The target is signal recognition particle 19 kDa protein from Desulfurococcales.

Target sequence: MSRDYKGRKIVIYPQYIDSTIPRSRGRRIPRNLAVSKPKIEEIIKAANELGLNPQYEESAYPKYWWMKGRVIVDKVGSKLNTLKIIAKKIKDLRK

Starting nanobody binder, numbered sequentially along its chain: EVQLVESGGGLVQPGGSLTLSCAASGFTSIYHIMAWYRQAPGKKRELVAYIFGESLIYYMDSVKGRFTISRDNAKNSVYLQMNSLRAEDTAVYYCAKTTNYRRNLNEEDFDYWGQGTLVTVSS

Here is the predicted structure of the unmutated complex.
Amino acid sequence: MSRDYKGRKIVIYPQYIDSTIPRSRGRRIPRNLAVSKPKIEEIIKAANELGLNPQYEESAYPKYWWMKGRVIVDKVGSKLNTLKIIAKKIKDLRK
Amino acid sequence: EVQLVESGGGLVQPGGSLTLSCAASGFTSIYHIMAWYRQAPGKKRELVAYIFGESLIYYMDSVKGRFTISRDNAKNSVYLQMNSLRAEDTAVYYCAKTTNYRRNLNEEDFDYWGQGTLVTVSS
């Protein structure tokens, strides 16, 4: 049975792929592969178009503007690879 | 603490238009689903439309092109503009909210519901 979704998903915070944020503050892909100030909506739309079954989870502290929540997606290869293809898709959607 | 109050229902002739409003309180983030459901007499409640954030919108097939969901973040309100109304649109319309986005939403995923507003489309 190939239904173990927990082992095949990753969590994405917007800062992971944000080109305006240094690695020390949470960026996880190279800046030239990241996108400026990605919105939760953009991550979800990109993941939907890539067939990655996105889910959104609200932050436990939603009253703080910087704690907007996270997106959970199916993993494609590594976590790093998944982040890169989502960031690339967002760049394409912004065109 | 979350409260949802629908308004704007009424009697309208086929082909007419009506705007439903859902005034919401008890939260400030737009990163959740606000939805309109409807329930006709003797039928199950069905999802009509939803909005997540500002731009992730869904419509059921039978209302596409006739209904428009929108939100006003300053008023913390969600609207359903209903045009070209038909007899089959007659129902009690409910506003609903959930904190989680899912592609395949079920009625059970919604944590908060309004009391409903009746829309009657009749000659």

All structures and binding effects here are computed predictions that await experimental testing.

## Candidate 1

Is the binder predicted to lose affinity with F to V at position 52, E to Y at position 54 and S to K at position 55? All lie in CDR2, and their contacts are unknown because the starting design has no reliable pose.

Result: Yes, predicted affinity is lost. The variant cannot be placed reliably either, so contacts offer no explanation.

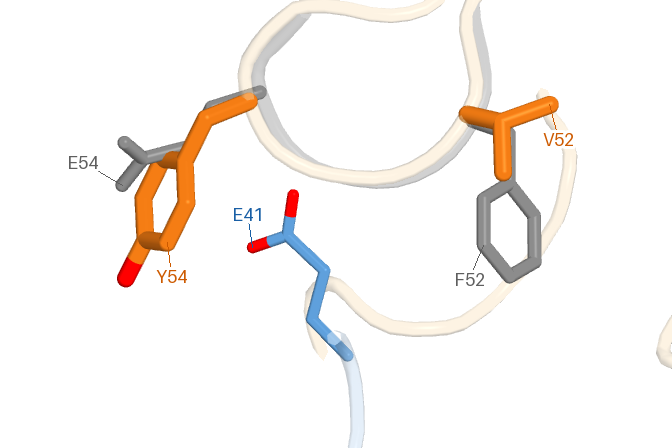
F to V at position 52 and E to Y at position 54 near target E41, with the old binder overlaid on the new pose, old side chains gray, new ones orange and target residues blue. Only one of the repeated predictions is pictured each time, with dashes for its possible hydrogen bonds; the text follows the consensus of the predictions, so the two can differ.

## Candidate 2

Is predicted binding preserved with G to K at position 53? This CDR2 glycine has no established target partner.

Result: No, it is predicted to fall. Lysine adds bulk and positive charge, but the pose and the cause remain uncertain.

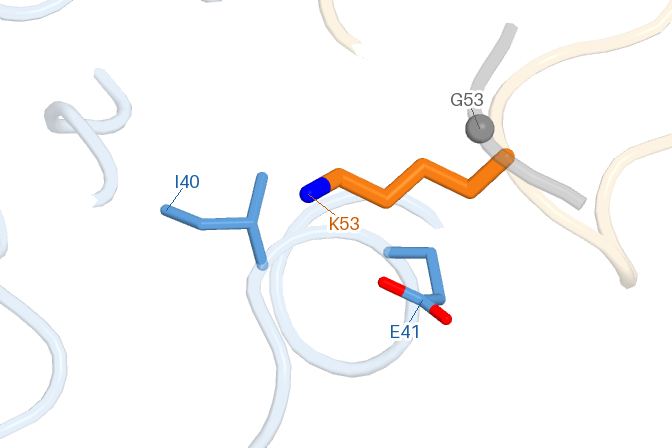
G to K at position 53, with target I40 and E41.

## Candidate 3

Suppose G to N at position 53 in CDR2 and Y to A at position 101 in CDR3 are present. Neither original residue has known contacts. Is a poorer binder expected?

Result: Yes, a poorer one is predicted. Without a dependable pose, neither the added amide nor the missing ring can be singled out.

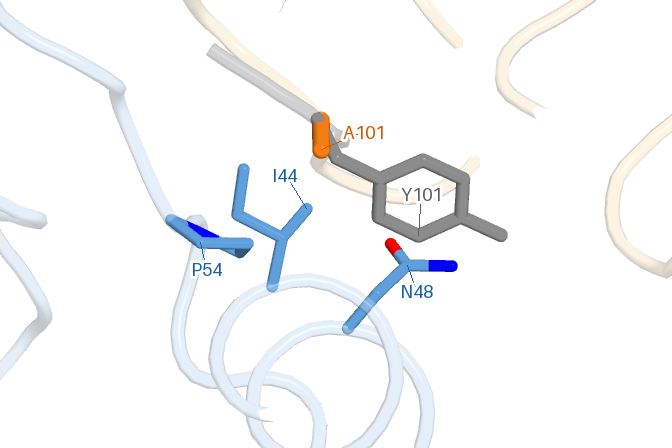
Y to A at position 101 near target I44, N48 and P54, with the old binder overlaid on the new pose.

## Candidate 4

Is it true that Y to K at position 31 in CDR1 and S to E at position 55 in CDR2 leave predicted binding unaffected? What the original residues touch is unresolved.

Result: No, predicted binding drops. Two neutral side chains become charged together, and no trustworthy structure separates their effects.

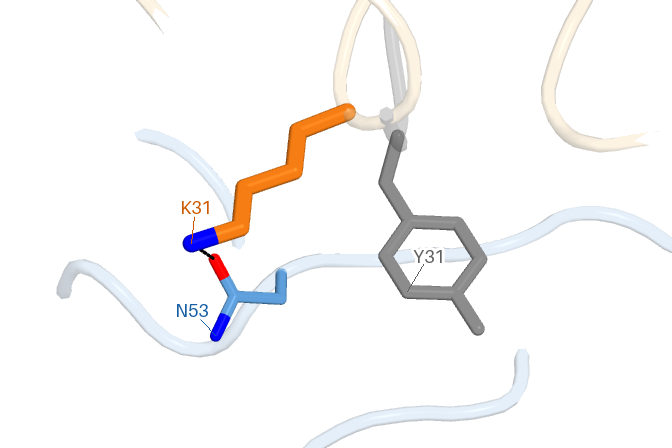
Y to K at position 31 near target N53, with the old binder overlaid on the new pose.

## Candidate 5

Is Y to I at position 101 worth making? The CDR3 tyrosine has no defined contacts in the starting design.

Result: Probably not; binding is predicted to fall. The pose stays uncertain, but a hydrophobic side chain alone seems unable to replace tyrosine.

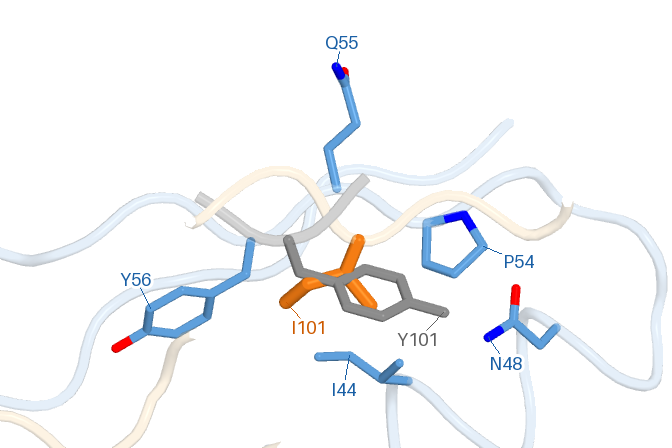
Y to I at position 101, with target I44, N48 and Y56.

## Candidate 6

The budget covers only predicted improvements. Does a CDR2 with G to Y at position 53, E to N at position 54 and S to N at position 55 qualify? The original contacts are again unknown.

Result: It does not; predicted binding goes down, with no settled pose to explain why. The starting sequence remains the best design so far.

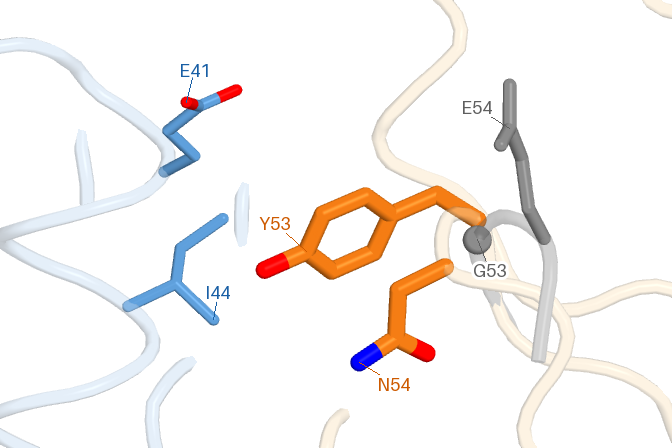
G to Y at position 53 and E to N at position 54 near target E41 and I44, with the old binder overlaid on the new pose.

## Candidate 7

Does the binder lose predicted affinity with F to Y at position 27 in CDR1 and L to I at position 56 in CDR2? Neither old residue has an assigned partner.

Result: No, it gains predicted affinity, and both mutations carry forward. A credible pose emerges, with binder Y27 against target E58 and P62, and binder I56 against E41, I44 and K45 on a target helix. Isoleucine branches closer to the backbone than leucine and may fit that helix better, though this comparison cannot divide the credit.

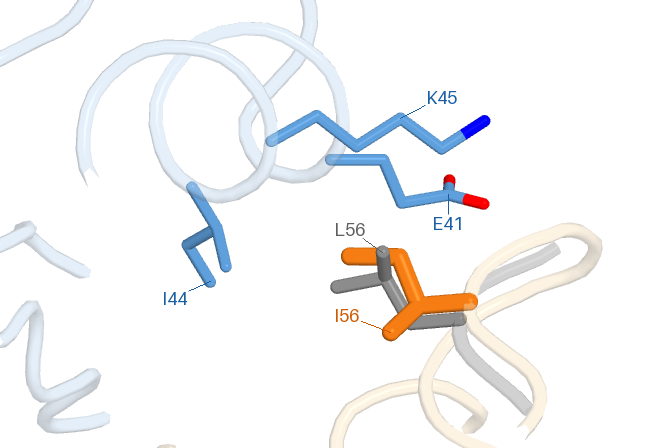
L to I at position 56, with target E41, I44 and K45.

## Candidate 8

Is predicted binding preserved with H to K at position 32 and S to Y at position 55? In CDR1, H32 hydrogen-bonds to target E58. In CDR2, S55 hydrogen-bonds to target E41 and K45, and its backbone also bonds to E41.

Result: No, it is predicted to weaken against candidate 7, and the pose becomes unreliable. Either replacement could disrupt these polar contacts, lysine through its different geometry or tyrosine through its bulk.

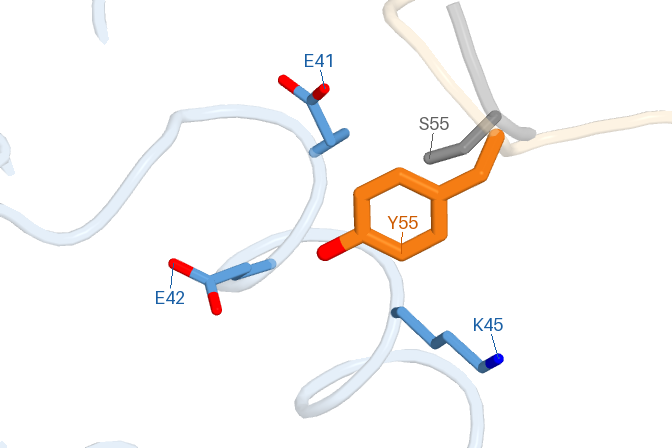
S to Y at position 55, with target E41, E42 and K45.

## Candidate 9

Suppose N to T at position 100 is present in CDR3, where asparagine only grazes target Y56 and E57. Is a poorer binder expected?

Result: No, a better one is predicted, and it becomes the best design so far. T100 just brushes target Y56, while neighboring binder T99 now rests against target E58. Threonine favors extended backbones, so it may help align the loop with the target strand.

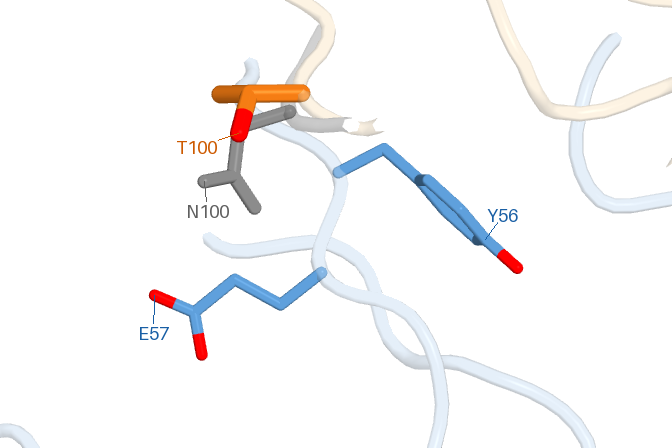
N to T at position 100, with target Y56 and E57.

## Candidate 10

Is it true that Y to H at position 101 leaves predicted binding unaffected? This CDR3 tyrosine lies against target I44, P54 and Y56, hydrogen-bonds to N48, and pairs backbone to backbone with Y56.

Result: No, predicted binding drops sharply, and no convincing pose remains. Histidine's smaller, more polar ring probably cannot both cover the hydrophobic patch and reach target N48.

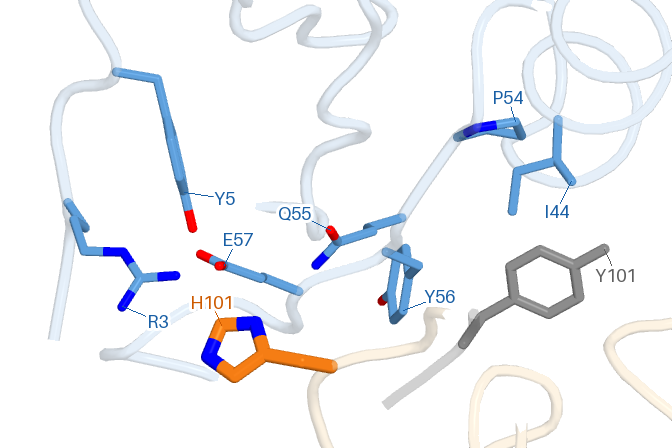
Y to H at position 101 near target I44, P54 and Y56, with the variant overlaid on the earlier pose.

## Candidate 11

Is it worth combining I to T at position 33, G to H at position 53 and E to D at position 108? G53 in CDR2 lightly contacts target E41, while I33 in CDR1 and E108 in CDR3 have no consistent target partners.

Result: Probably, yes. A large gain in binding is predicted, and all three mutations join the best design so far. H53 presses against target E41 and hydrogen-bonds to it. Binder Y31 also gains a hydrogen bond to E41, and T100 gains one to the backbone of target Y56, while binder E54 and S55 lose their bonds to E41. Better pairing around this carboxylate plausibly explains the gain, although the mutations at 33 and 108 may contribute indirectly.

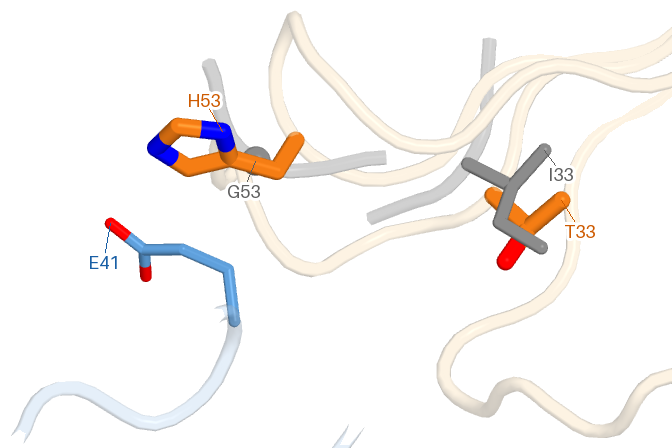
G to H at position 53 and I to T at position 33, with target E41.

## Candidate 12

If only predicted gains earn a place in the budget, does I to L at position 56 qualify? This CDR2 isoleucine sits against target E41, I44 and K45.

Result: It does not; predicted binding falls below that of candidate 11. Leucine keeps target I44 and K45 but loses E41, and binder F52 loses contact with target I40. Since the two side chains are isomers, shape is the likely cause, which supports a role for isoleucine in candidate 7.

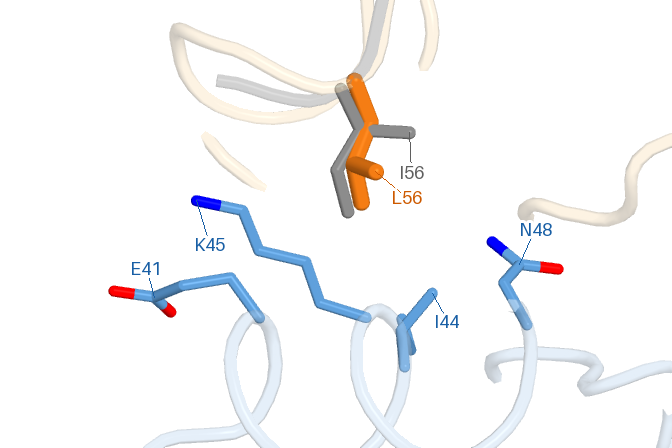
I to L at position 56, with target E41, I44, K45 and N48.

## Candidate 13

Does Y to M at position 31 cost predicted affinity? This CDR1 tyrosine nestles against target I40 and Y56 and hydrogen-bonds to E41.

Result: Yes, a large loss is predicted. Methionine still touches target I40 and Y56 but has no hydroxyl to offer E41. The missing hydrogen bond probably matters, perhaps along with the rigid ring.

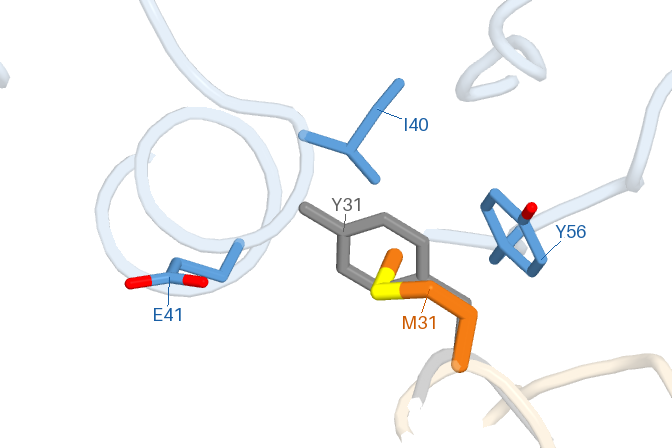
Y to M at position 31, with target I40, E41 and Y56.

## Candidate 14

Is predicted binding preserved with F to I at position 52? In CDR2, F52 covers target I40, I44 and Y56.

Result: No, predicted binding is greatly reduced, and the binder's placement becomes doubtful. Isoleucine is also hydrophobic, but spanning this patch between helix and strand may take a broad, flat ring.

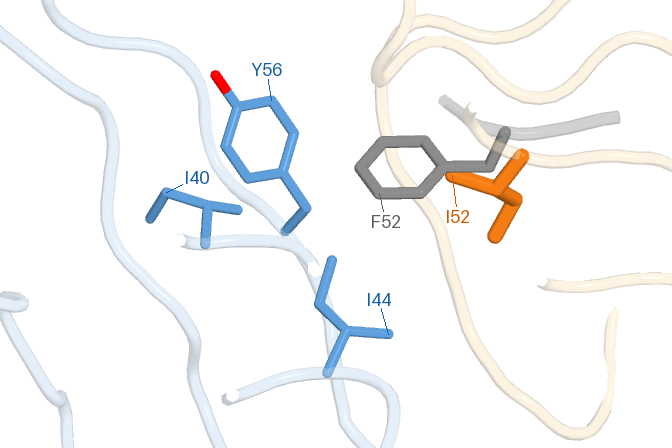
F to I at position 52, with target I40, I44 and Y56.

## Candidate 15

Suppose H to K at position 53 replaces the CDR2 histidine that rests on and hydrogen-bonds to target E41. Is a poorer binder expected?

Result: Yes, a far poorer one is predicted, with no dependable pose. Lysine also loses to glycine in candidate 2, so opposite charge alone seems insufficient beside target E41. Histidine's compact ring probably fits better than a long, flexible chain.

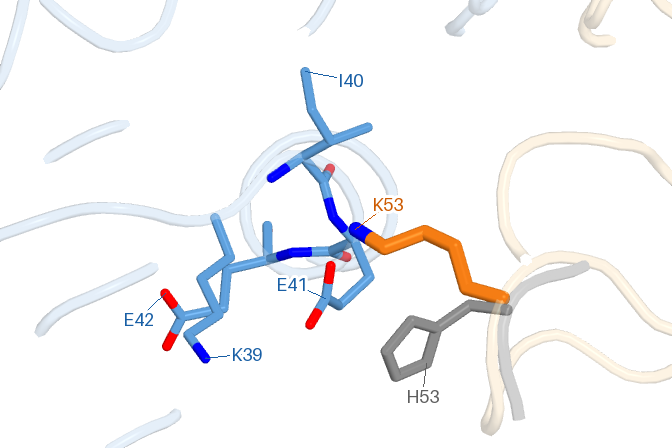
H to K at position 53 near target K39, I40, E41 and E42, with the variant overlaid on the earlier pose.

## Candidate 16

Is it true that Y to T at position 101 leaves predicted binding unchanged? The CDR3 tyrosine now touches target I44, hydrogen-bonds to N48 and shares a backbone hydrogen bond with Y56.

Result: No, predicted binding drops steeply, leaving the pose unresolved. Threonine could in principle keep the backbone pairing, but it is probably too short to replace tyrosine's side-chain contacts.

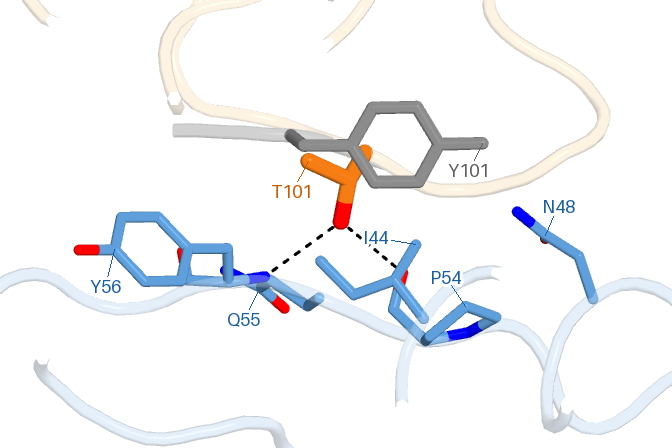
Y to T at position 101, with target I44, N48 and Y56.

## Candidate 17

Are Y to T at position 27, H to R at position 32 and H to N at position 53 worth making together? In CDR1, Y27 and H32 hydrogen-bond to target E58, and Y27 also touches P62. In CDR2, H53 lies against and bonds to target E41.

Result: Probably not; binding is predicted to fall a long way, and the pose is no longer reliable. All three replacements can donate hydrogen bonds, so altered reach and shape may be responsible, but their effects cannot be separated.

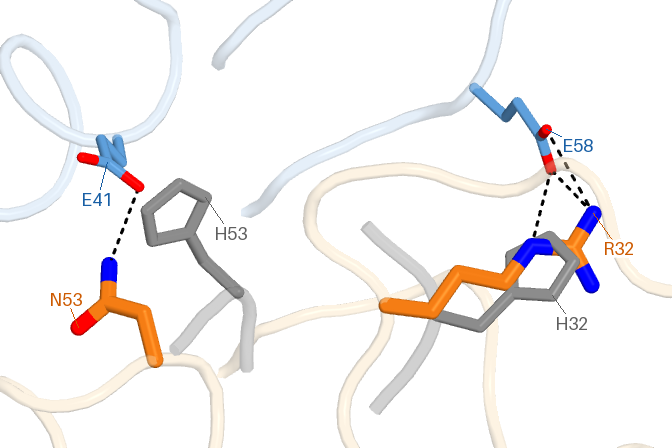
H to R at position 32 and H to N at position 53, with target E41 and E58.

## The final design

Candidate 11 is the best overall, with a confidently modelled interface and far better predicted binding than the start. It carries F to Y at position 27, I to T at position 33, G to H at position 53, L to I at position 56, N to T at position 100 and E to D at position 108.

Final sequence: EVQLVESGGGLVQPGGSLTLSCAASGYTSIYHTMAWYRQAPGKKRELVAYIFHESIIYYMDSVKGRFTISRDNAKNSVYLQMNSLRAEDTAVYYCAKTTTYRRNLNEDDFDYWGQGTLVTVSS

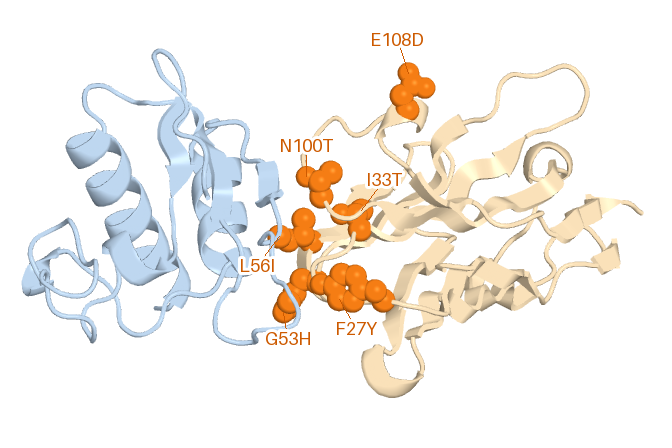
The final complex, with the target pale blue, the binder pale orange and side chains that differ from the start as orange spheres.

## What this target wants

The predictions favor aromatic side chains over the target's hydrophobic patch of I40, I44 and Y56. Binder F52 spans it, while Y31 and Y101 combine packing with hydrogen bonds to target E41 and N48, respectively. Isoleucine suits binder position 56 against the helix. Threonine suits position 100, where it and Y101 bond to the target strand's backbone.

Around this core, the models favor well-placed hydrogen-bonding groups: binder H53 for target E41, S55 for K45, and Y27 and H32 for E58. Positions 27, 32 and 55 are changed only alongside others, so their preferences are less certain.

The predictions argue against smaller side chains at binder positions 52 and 101, methionine at 31, leucine at 56 and lysine at 53. Matching hydrophobicity or offering an opposite charge appears insufficient without the shape to fit.